Interviewer: A proline in a loop marks this site on the WD-like domain-containing protein from Mycena.

The target sequence is: MRVPATPPQIICQELVNNLAANPRNNVGDLPRAVCLGQSRNECCVSWSAGVGNIPQGDLSSAASQVLGGCTEGLVVSGLARNVQLGGKCVTECLSNRVDGCS

The starting nanobody is: QVQLVESGGGSVQAGGSLRLSCAASGSTLSDYDIGWFRQAPGKEREGVAALFTGLGRAYYADSVKGRFTVSLDNAKNTVYLQMNSLKPEDTALYYCAARLITNLYNMGESWMDYWGQGTQVTVSA

Here is the predicted structure of the unmutated complex.
């Protein structure tokens, strides 16, 4: 069986752009991820522990770093450690799953 | 346009159960992602449960996981929040909220388009 594909870079770029362009929109831990796309074409920015209600712009710097540094061909997967979200230091991950940091 | 009306709140002793209802009119709830939020006195409103109807997936806040269940009854155009093993910490004004299904997923408060007026849940020790 084929291993599930990592998310397409273009969908992840769209997500990261949205996070940065609408920085005051709040996101919460329900789930601990923000995802864009459908089914097999999802990109998710997720975080490893509950941070409460935060401005989505707080996710964008680390997500952009992962996107820029962890793209192989047309897909991306990676993480950034020690990201400060909601006053906590957490891991922030790019993957095709809401639980990609778990 | 959808209008949302919550009901089923009340007072209950710790360990008890309540089922909240969110009846919708004006549109079919199966076209919407639905969230339950709550606001305790002196606290910010927080997400409790999310039902992403297009995905068929439900997510829960850690504080309620295993105790609360969200479901949709399409025939009654009503979403339910079954709350079991209630604790005094669950005391809050509970709201349902809805937004049209999109391909962007997080049940953030800022993304919800329609809100009910809320129903009070009080859990005594």
């Amino acid at each position: 069986m084929r291993v599930p594909a990592t998310p397409p870079q273009i969908i992840c770029q769209e997500l990261v752009n949205n996070l940065a362009a609408n920085p005051r929109n709040n996101v919460g831990d329900l789930p601990r991820a923000v995802c864009l796309g459908q089914s097999r074409n999802e990109c998710c920015v997720s975080w490893s522990a509950g941070v409460g209600n935060i401005p989505q712009g707080d996710l964008s710097s680390a997500a952009s770093q992962v996107l820029g540094g962890c793209t192989e061909g047309l897909v991306v997967s990676g993480l950034a450690r020690n990201v400060q979200l909601g006053g906590k230091c957490v891991t922030e991950c790019l993957s095709n799953r809401v639980d990609g940091c778990s | 346009q959808v209008q949302l009306v919550e009901s089923g709140g009340g007072s209950v002793q710790a360990g008890g159960s309540l089922r909240l209802s969110c009846a919708a009119s004006g549109s079919t709830l199966s076209d919407y992602d639905i969230g339950w939020f709550r606001q305790a006195p002196g606290k910010e409103r927080e997400g409790v449960a999310a039902l992403f109807t297009g995905l068929g997936r439900a997510y829960y806040a850690d504080s309620v996981k295993g105790r609360f269940t969200v479901s949709l009854d399409n025939a009654k155009n009503t979403v339910y929040l079954q709350m079991n093993s209630l604790k005094p910490e669950d005391t809050a004004l509970y709201y349902c909220a809805a937004r049209l299904i999109t391909n962007l997923y997080n049940m953030g408060e800022s993304w919800m388009d329609y809100w009910g007026q809320g129903t009070q849940v009080t859990v005594s020790a």

How do they meet?

Designer: That proline, the target's P31, lies against F52 and Y59 in the binder's CDR2 loop. CDR3 follows the target from N25 to Q38, along a loop and the adjoining strand. Numbering is sequential along each chain. All structures and binding effects here come from a prediction model, not from laboratory measurement. Each trial alters the incumbent, the best binder so far, and is compared with it.

Interviewer: What comes of Y59R/N103L/Y105N, spanning CDR2 and CDR3?

Designer: It is predicted to bind worse and is dropped. In the incumbent, N103 and Y105 form backbone hydrogen bonds with the target's G37 and C35. The variant has no reliable placement, so the cause is unclear.

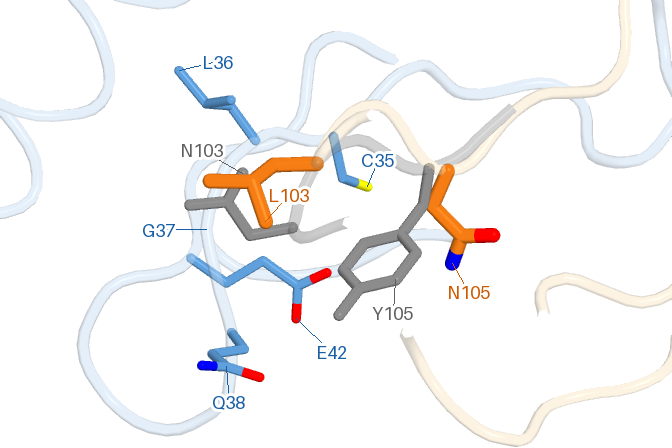
Y105N and N103L near target C35, G37 and Q38, with old side chains gray, new ones orange and target residues blue. Dashes in these pictures mark polar contacts in a single prediction; the discussion ignores those that don't recur across predictions.

Interviewer: And A50V, in CDR2?

Designer: That is computed to be unfavorable. Valine touches the target's L30 as alanine does, but the binder's M107 loses its packing there. The extra bulk may crowd a shared contact.

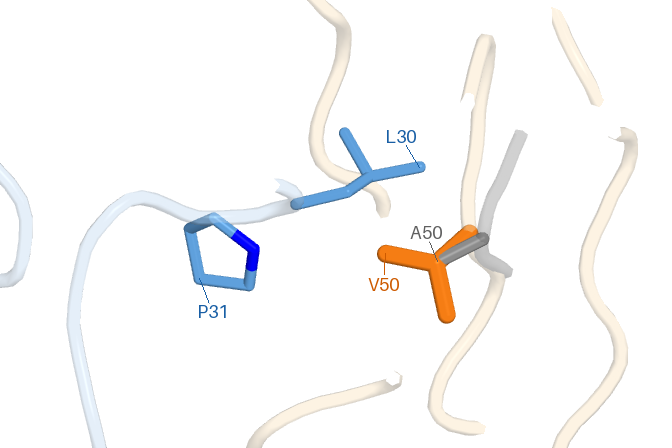
A50V beside target L30 and P31.

Interviewer: What about N106E, in CDR3?

Designer: It is expected to be a far weaker binder. Asparagine rests against the target's V27 and V34 and hydrogen bonds to the backbone of G28, P31 and A33. No dependable pose emerges with glutamate, plausibly because its charged side chain cannot donate hydrogen bonds as an amide can.

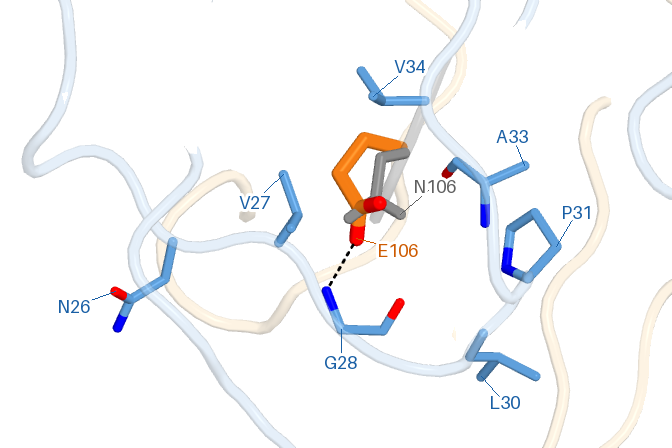
N106E among target V27, G28, P31, A33 and V34.

Interviewer: How does Y59W/M107Y/W111Q fare, across both loops?

Designer: It is predicted to bind far more weakly. The original residues cover the target's P31, L30 and V27, among others. Disturbing that nonpolar cover may be costly, but the variant cannot be placed confidently, and no substitution is isolated.

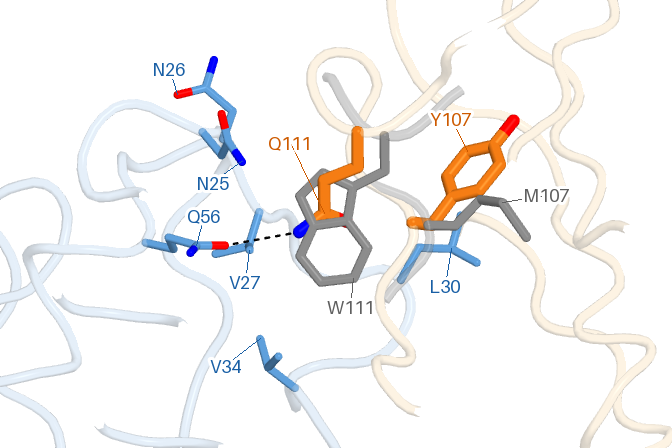
W111Q and M107Y near target N25, V27, L30 and V34.

Interviewer: And W111F alone, in CDR3?

Designer: This is predicted to bind better and becomes the incumbent. Phenylalanine keeps tryptophan's contacts with the target's N25 and V27 but gives up V34. A smaller ring may fit more easily, though the contacts alone do not explain the gain.

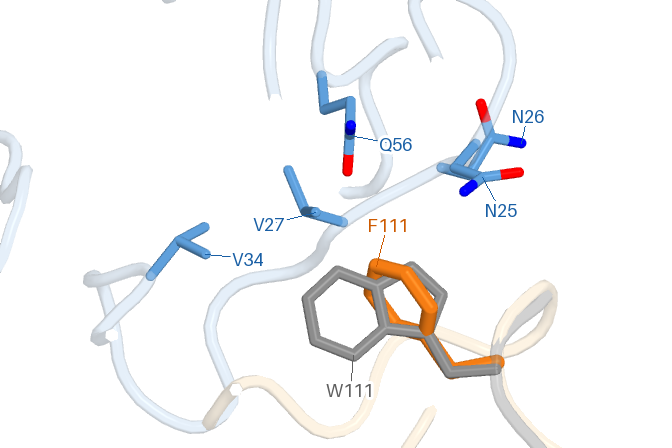
W111F near target N25, V27 and V34.

Interviewer: With F111 in place, what does N103V do?

Designer: The substitution is computed to be unfavorable. Valine keeps the backbone bond to the target's G37 and adds packing against L36, so the contacts offer no clear reason for the loss.

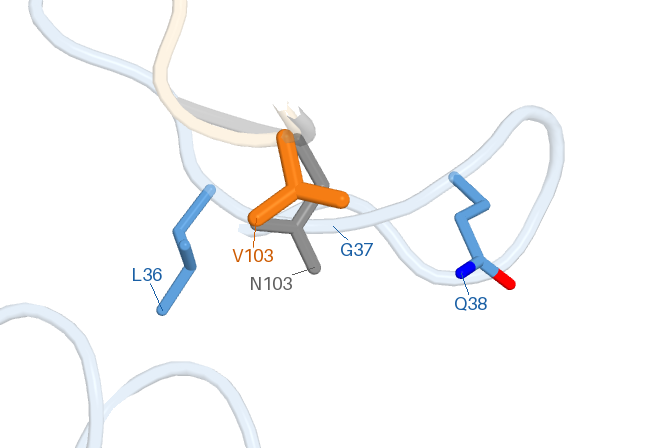
N103V beside target L36, G37 and Q38.

Interviewer: What about N103F/Y105R/G108S, all in CDR3?

Designer: Predicted binding is about the same, so the incumbent stays. R105 adds a salt bridge to the target's E42 and a hydrogen bond to its G37 backbone, while S108 bonds to its N26 backbone. F103 trades the G37 bond for packing on the target's L36. Gains and losses may cancel.

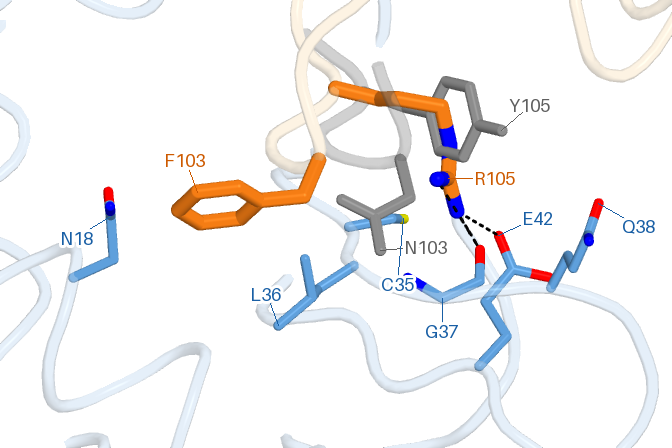
Y105R and N103F near target C35, L36, G37 and E42.

Interviewer: And L55I/Y59Q/G108R, in CDR2 and CDR3?

Designer: That is expected to be a weaker binder. Position 55 stays peripheral, and Q59 still meets the target's P31. R108 settles against the target's V27, which glycine only grazes, while the binder's F111 loses that contact. Arginine may displace the ring, but the trial does not isolate it.

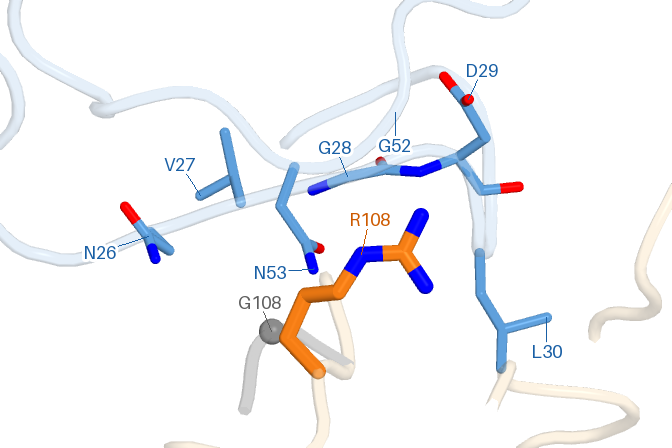
G108R beside target N26, V27 and G28.

Interviewer: What does L104M do in CDR3?

Designer: It leaves predicted binding essentially unchanged and is not kept. Leucine touches the target's V34 and L36, whereas methionine touches V34 and the helix residue N18. Either hydrophobic side chain seems acceptable.

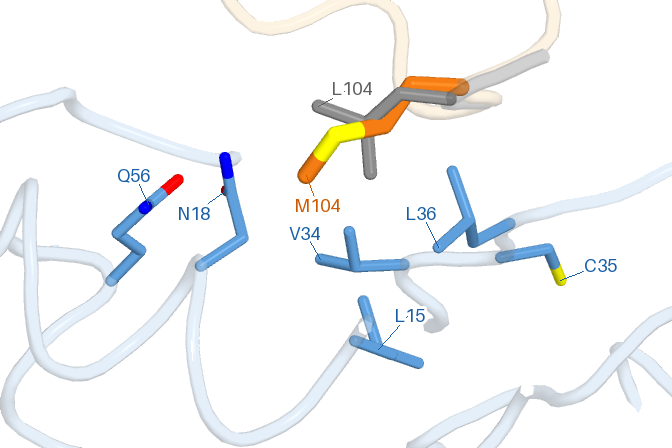
L104M near target N18, V34 and L36.

Interviewer: And Y59G, in CDR2?

Designer: It is predicted to bind worse. Removing the ring removes its packing on the target's P31. The binder's Y105 gains contact with the target's V98, but N103 loses its bond to target G37 and L104 leaves target L36, suggesting that CDR3 shifts.

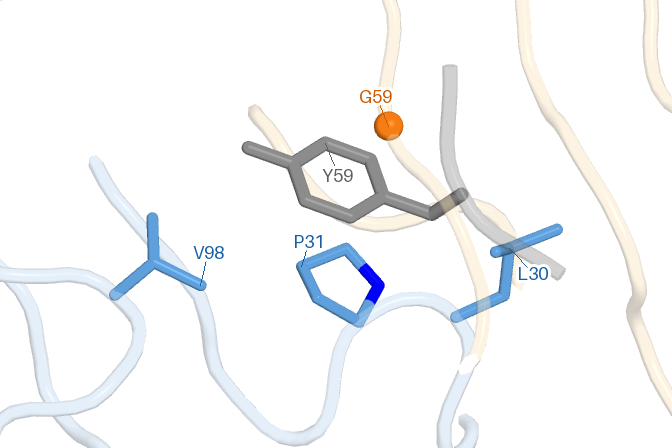
Y59G near target L30, P31 and V98.

Interviewer: How does S110Y fare, in CDR3?

Designer: It is computed to be unfavorable. Serine sits against the target's N25 and hydrogen bonds to its N26 backbone. Tyrosine leans on N26 but keeps neither interaction, and its new packing may be too little to repay the lost hydrogen bond.

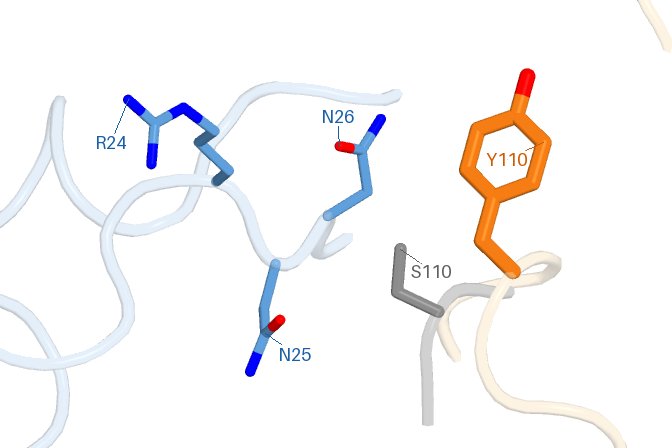
S110Y beside target R24, N25 and N26.

Interviewer: What about Y59G/L104M/M112L, which includes a position late in CDR3?

Designer: The combination is predicted to bind more tightly and becomes the incumbent. G59 and M104 only brush the target, and position 112 has no steady contact before or after. The binder's Y105 now reaches the target's P31 and V98, and framework D62 meets its R32, although N103 loses its bond to target G37 and F111 leaves target V27. The interface seems to resettle. Neither Y59G nor L104M helps alone, but M112L is never tried separately, so the credit belongs to the set.

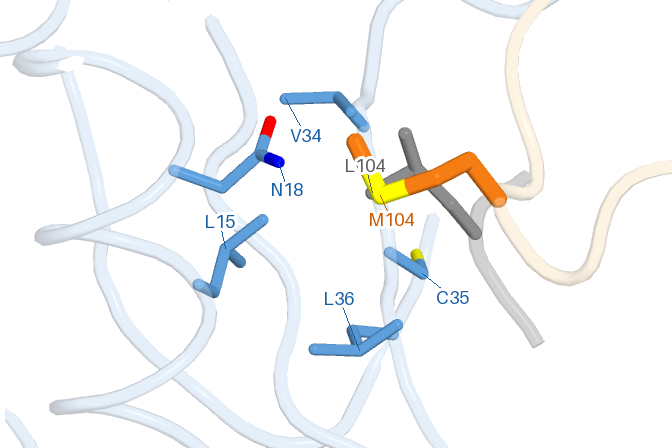
L104M near target L15, N18, V34, C35 and L36.

Interviewer: On that new incumbent, what comes of F52W/Y105H/G108L?

Designer: The variant is expected to be a weaker binder. W52 presses on the target's P31 and L108 on its N26, V27 and G28, where the old residues make only glancing contact. H105 keeps the backbone bond to target C35 and adds a hydrogen bond to E42, but lacks tyrosine's packing on P31, C35 and V98. Elsewhere, the binder's N103 regains its bond to target G37, while E109 leaves target N53 and S110 leaves target N25. These losses may outweigh the gains, though no single substitution can be blamed.

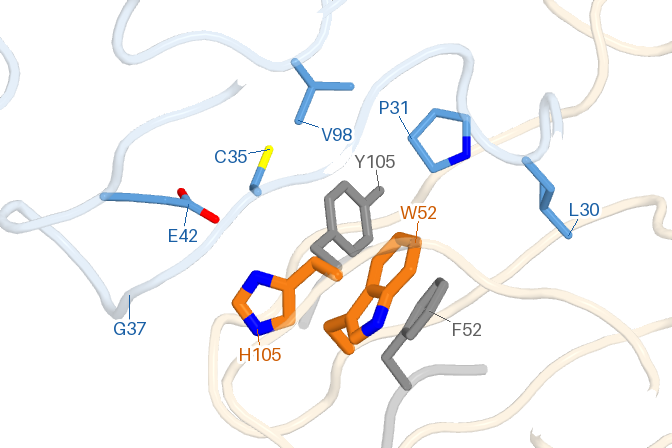
Y105H and F52W near target P31, C35, E42 and V98.

Interviewer: And N103M/N106Y/E109I, all in CDR3?

Designer: That is computed to be strongly unfavorable. In the incumbent, N103 hardly meets the target, E109 has packing and a backbone hydrogen bond with target N53, and N106 holds its network of bonds to the target backbone. The variant has no trustworthy pose. A bulky tyrosine probably cannot reproduce that network, which would agree with N106E, but the other substitutions may contribute.

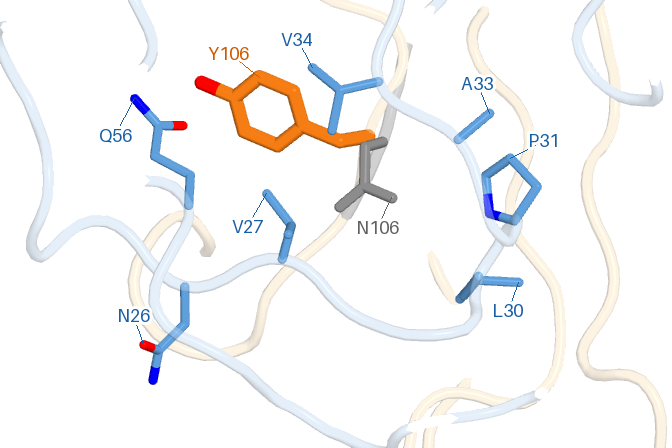
N106Y among target V27, P31, A33 and V34.

Interviewer: What does S110W do?

Designer: It is predicted to bind about as well as the incumbent, so serine stays. Tryptophan gives up the target's N25 but has a backbone hydrogen bond with N26 and spreads over N26, N53, I54 and P55. The binder's E109 and F111 also pick up target N26, and its F37 meets target L30. Retaining a bond to N26 and covering more surface may be why this ring is tolerated where tyrosine is not.

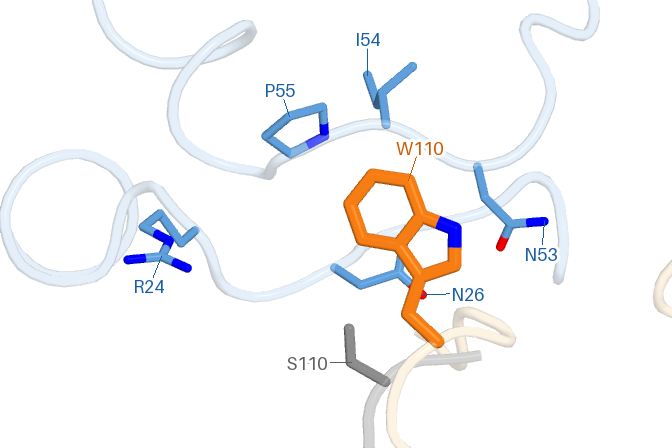
S110W near target N26, N53, I54 and P55, with the old binder laid onto the new pose.

Interviewer: How about R57L/G59L/Y105V, across CDR2 and CDR3?

Designer: It is predicted to bind much more weakly. Leucine at 57 cannot make arginine's salt bridge to the target's E42 and finds no lasting contact. L59 reaches target P31, while V105 holds P31 and C35 but not V98. The binder's N103, M104 and F111 recover earlier contacts, yet D62 loses its packing on target R32 and E109 parts from target N53. The missing charge pair and a shifted interface are plausible causes, but their effects cannot be separated.

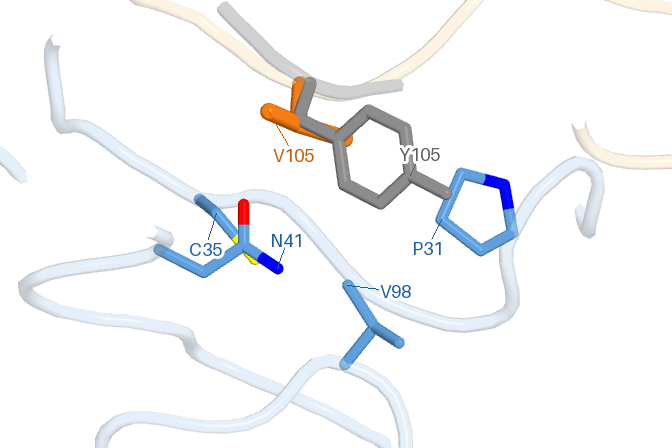
Y105V near target P31, C35 and V98.

Interviewer: Which design is best overall?

Designer: The incumbent, carrying Y59G/L104M/W111F/M112L, is predicted to bind far better than the starting nanobody, with moderate confidence in its modelled interface.

Its sequence is: QVQLVESGGGSVQAGGSLRLSCAASGSTLSDYDIGWFRQAPGKEREGVAALFTGLGRAGYADSVKGRFTVSLDNAKNTVYLQMNSLKPEDTALYYCAARLITNMYNMGESFLDYWGQGTQVTVSA

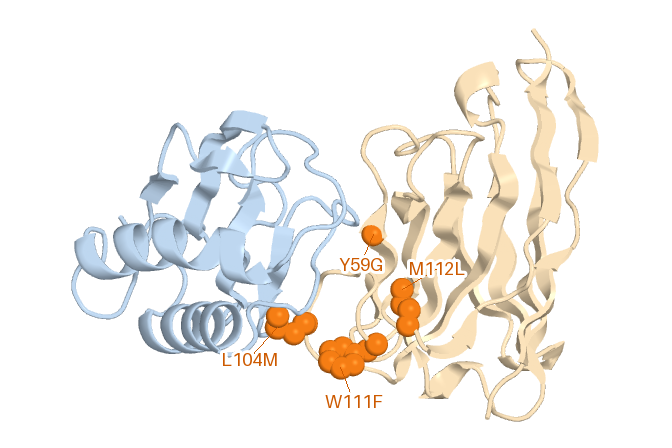
The whole final complex, with the target pale blue, the binder pale orange and the side chains that differ from the start as orange spheres.

Interviewer: What does this target want from a binder?

Designer: The predictions favor a CDR3 that hydrogen bonds to the target's backbone while covering nearby nonpolar side chains. The clearest preference is asparagine at binder position 106, whose small amide bonds to target G28, P31 and A33. Beside it, Y105 pairs with the backbone of target C35 and packs against P31 and V98, and M107 pairs with the backbone of target L30.

They also favor a small alanine at binder position 50, leucine or methionine at 104, a residue at 110 that keeps a hydrogen bond with target N26, and phenylalanine over tryptophan at 111. In the best design, the binder's R57 and D62 form salt bridges with target E42 and R32, and E109 holds target N53, though none of these is tested alone.

The substitutions to avoid on these predictions are N106E above all, then A50V, N103V and S110Y. Large side chains at 108 and smaller replacements for Y105 are suspect, but appear only in combinations. Glycine at 59 is favored only alongside L104M/M112L, so those substitutions are best carried together.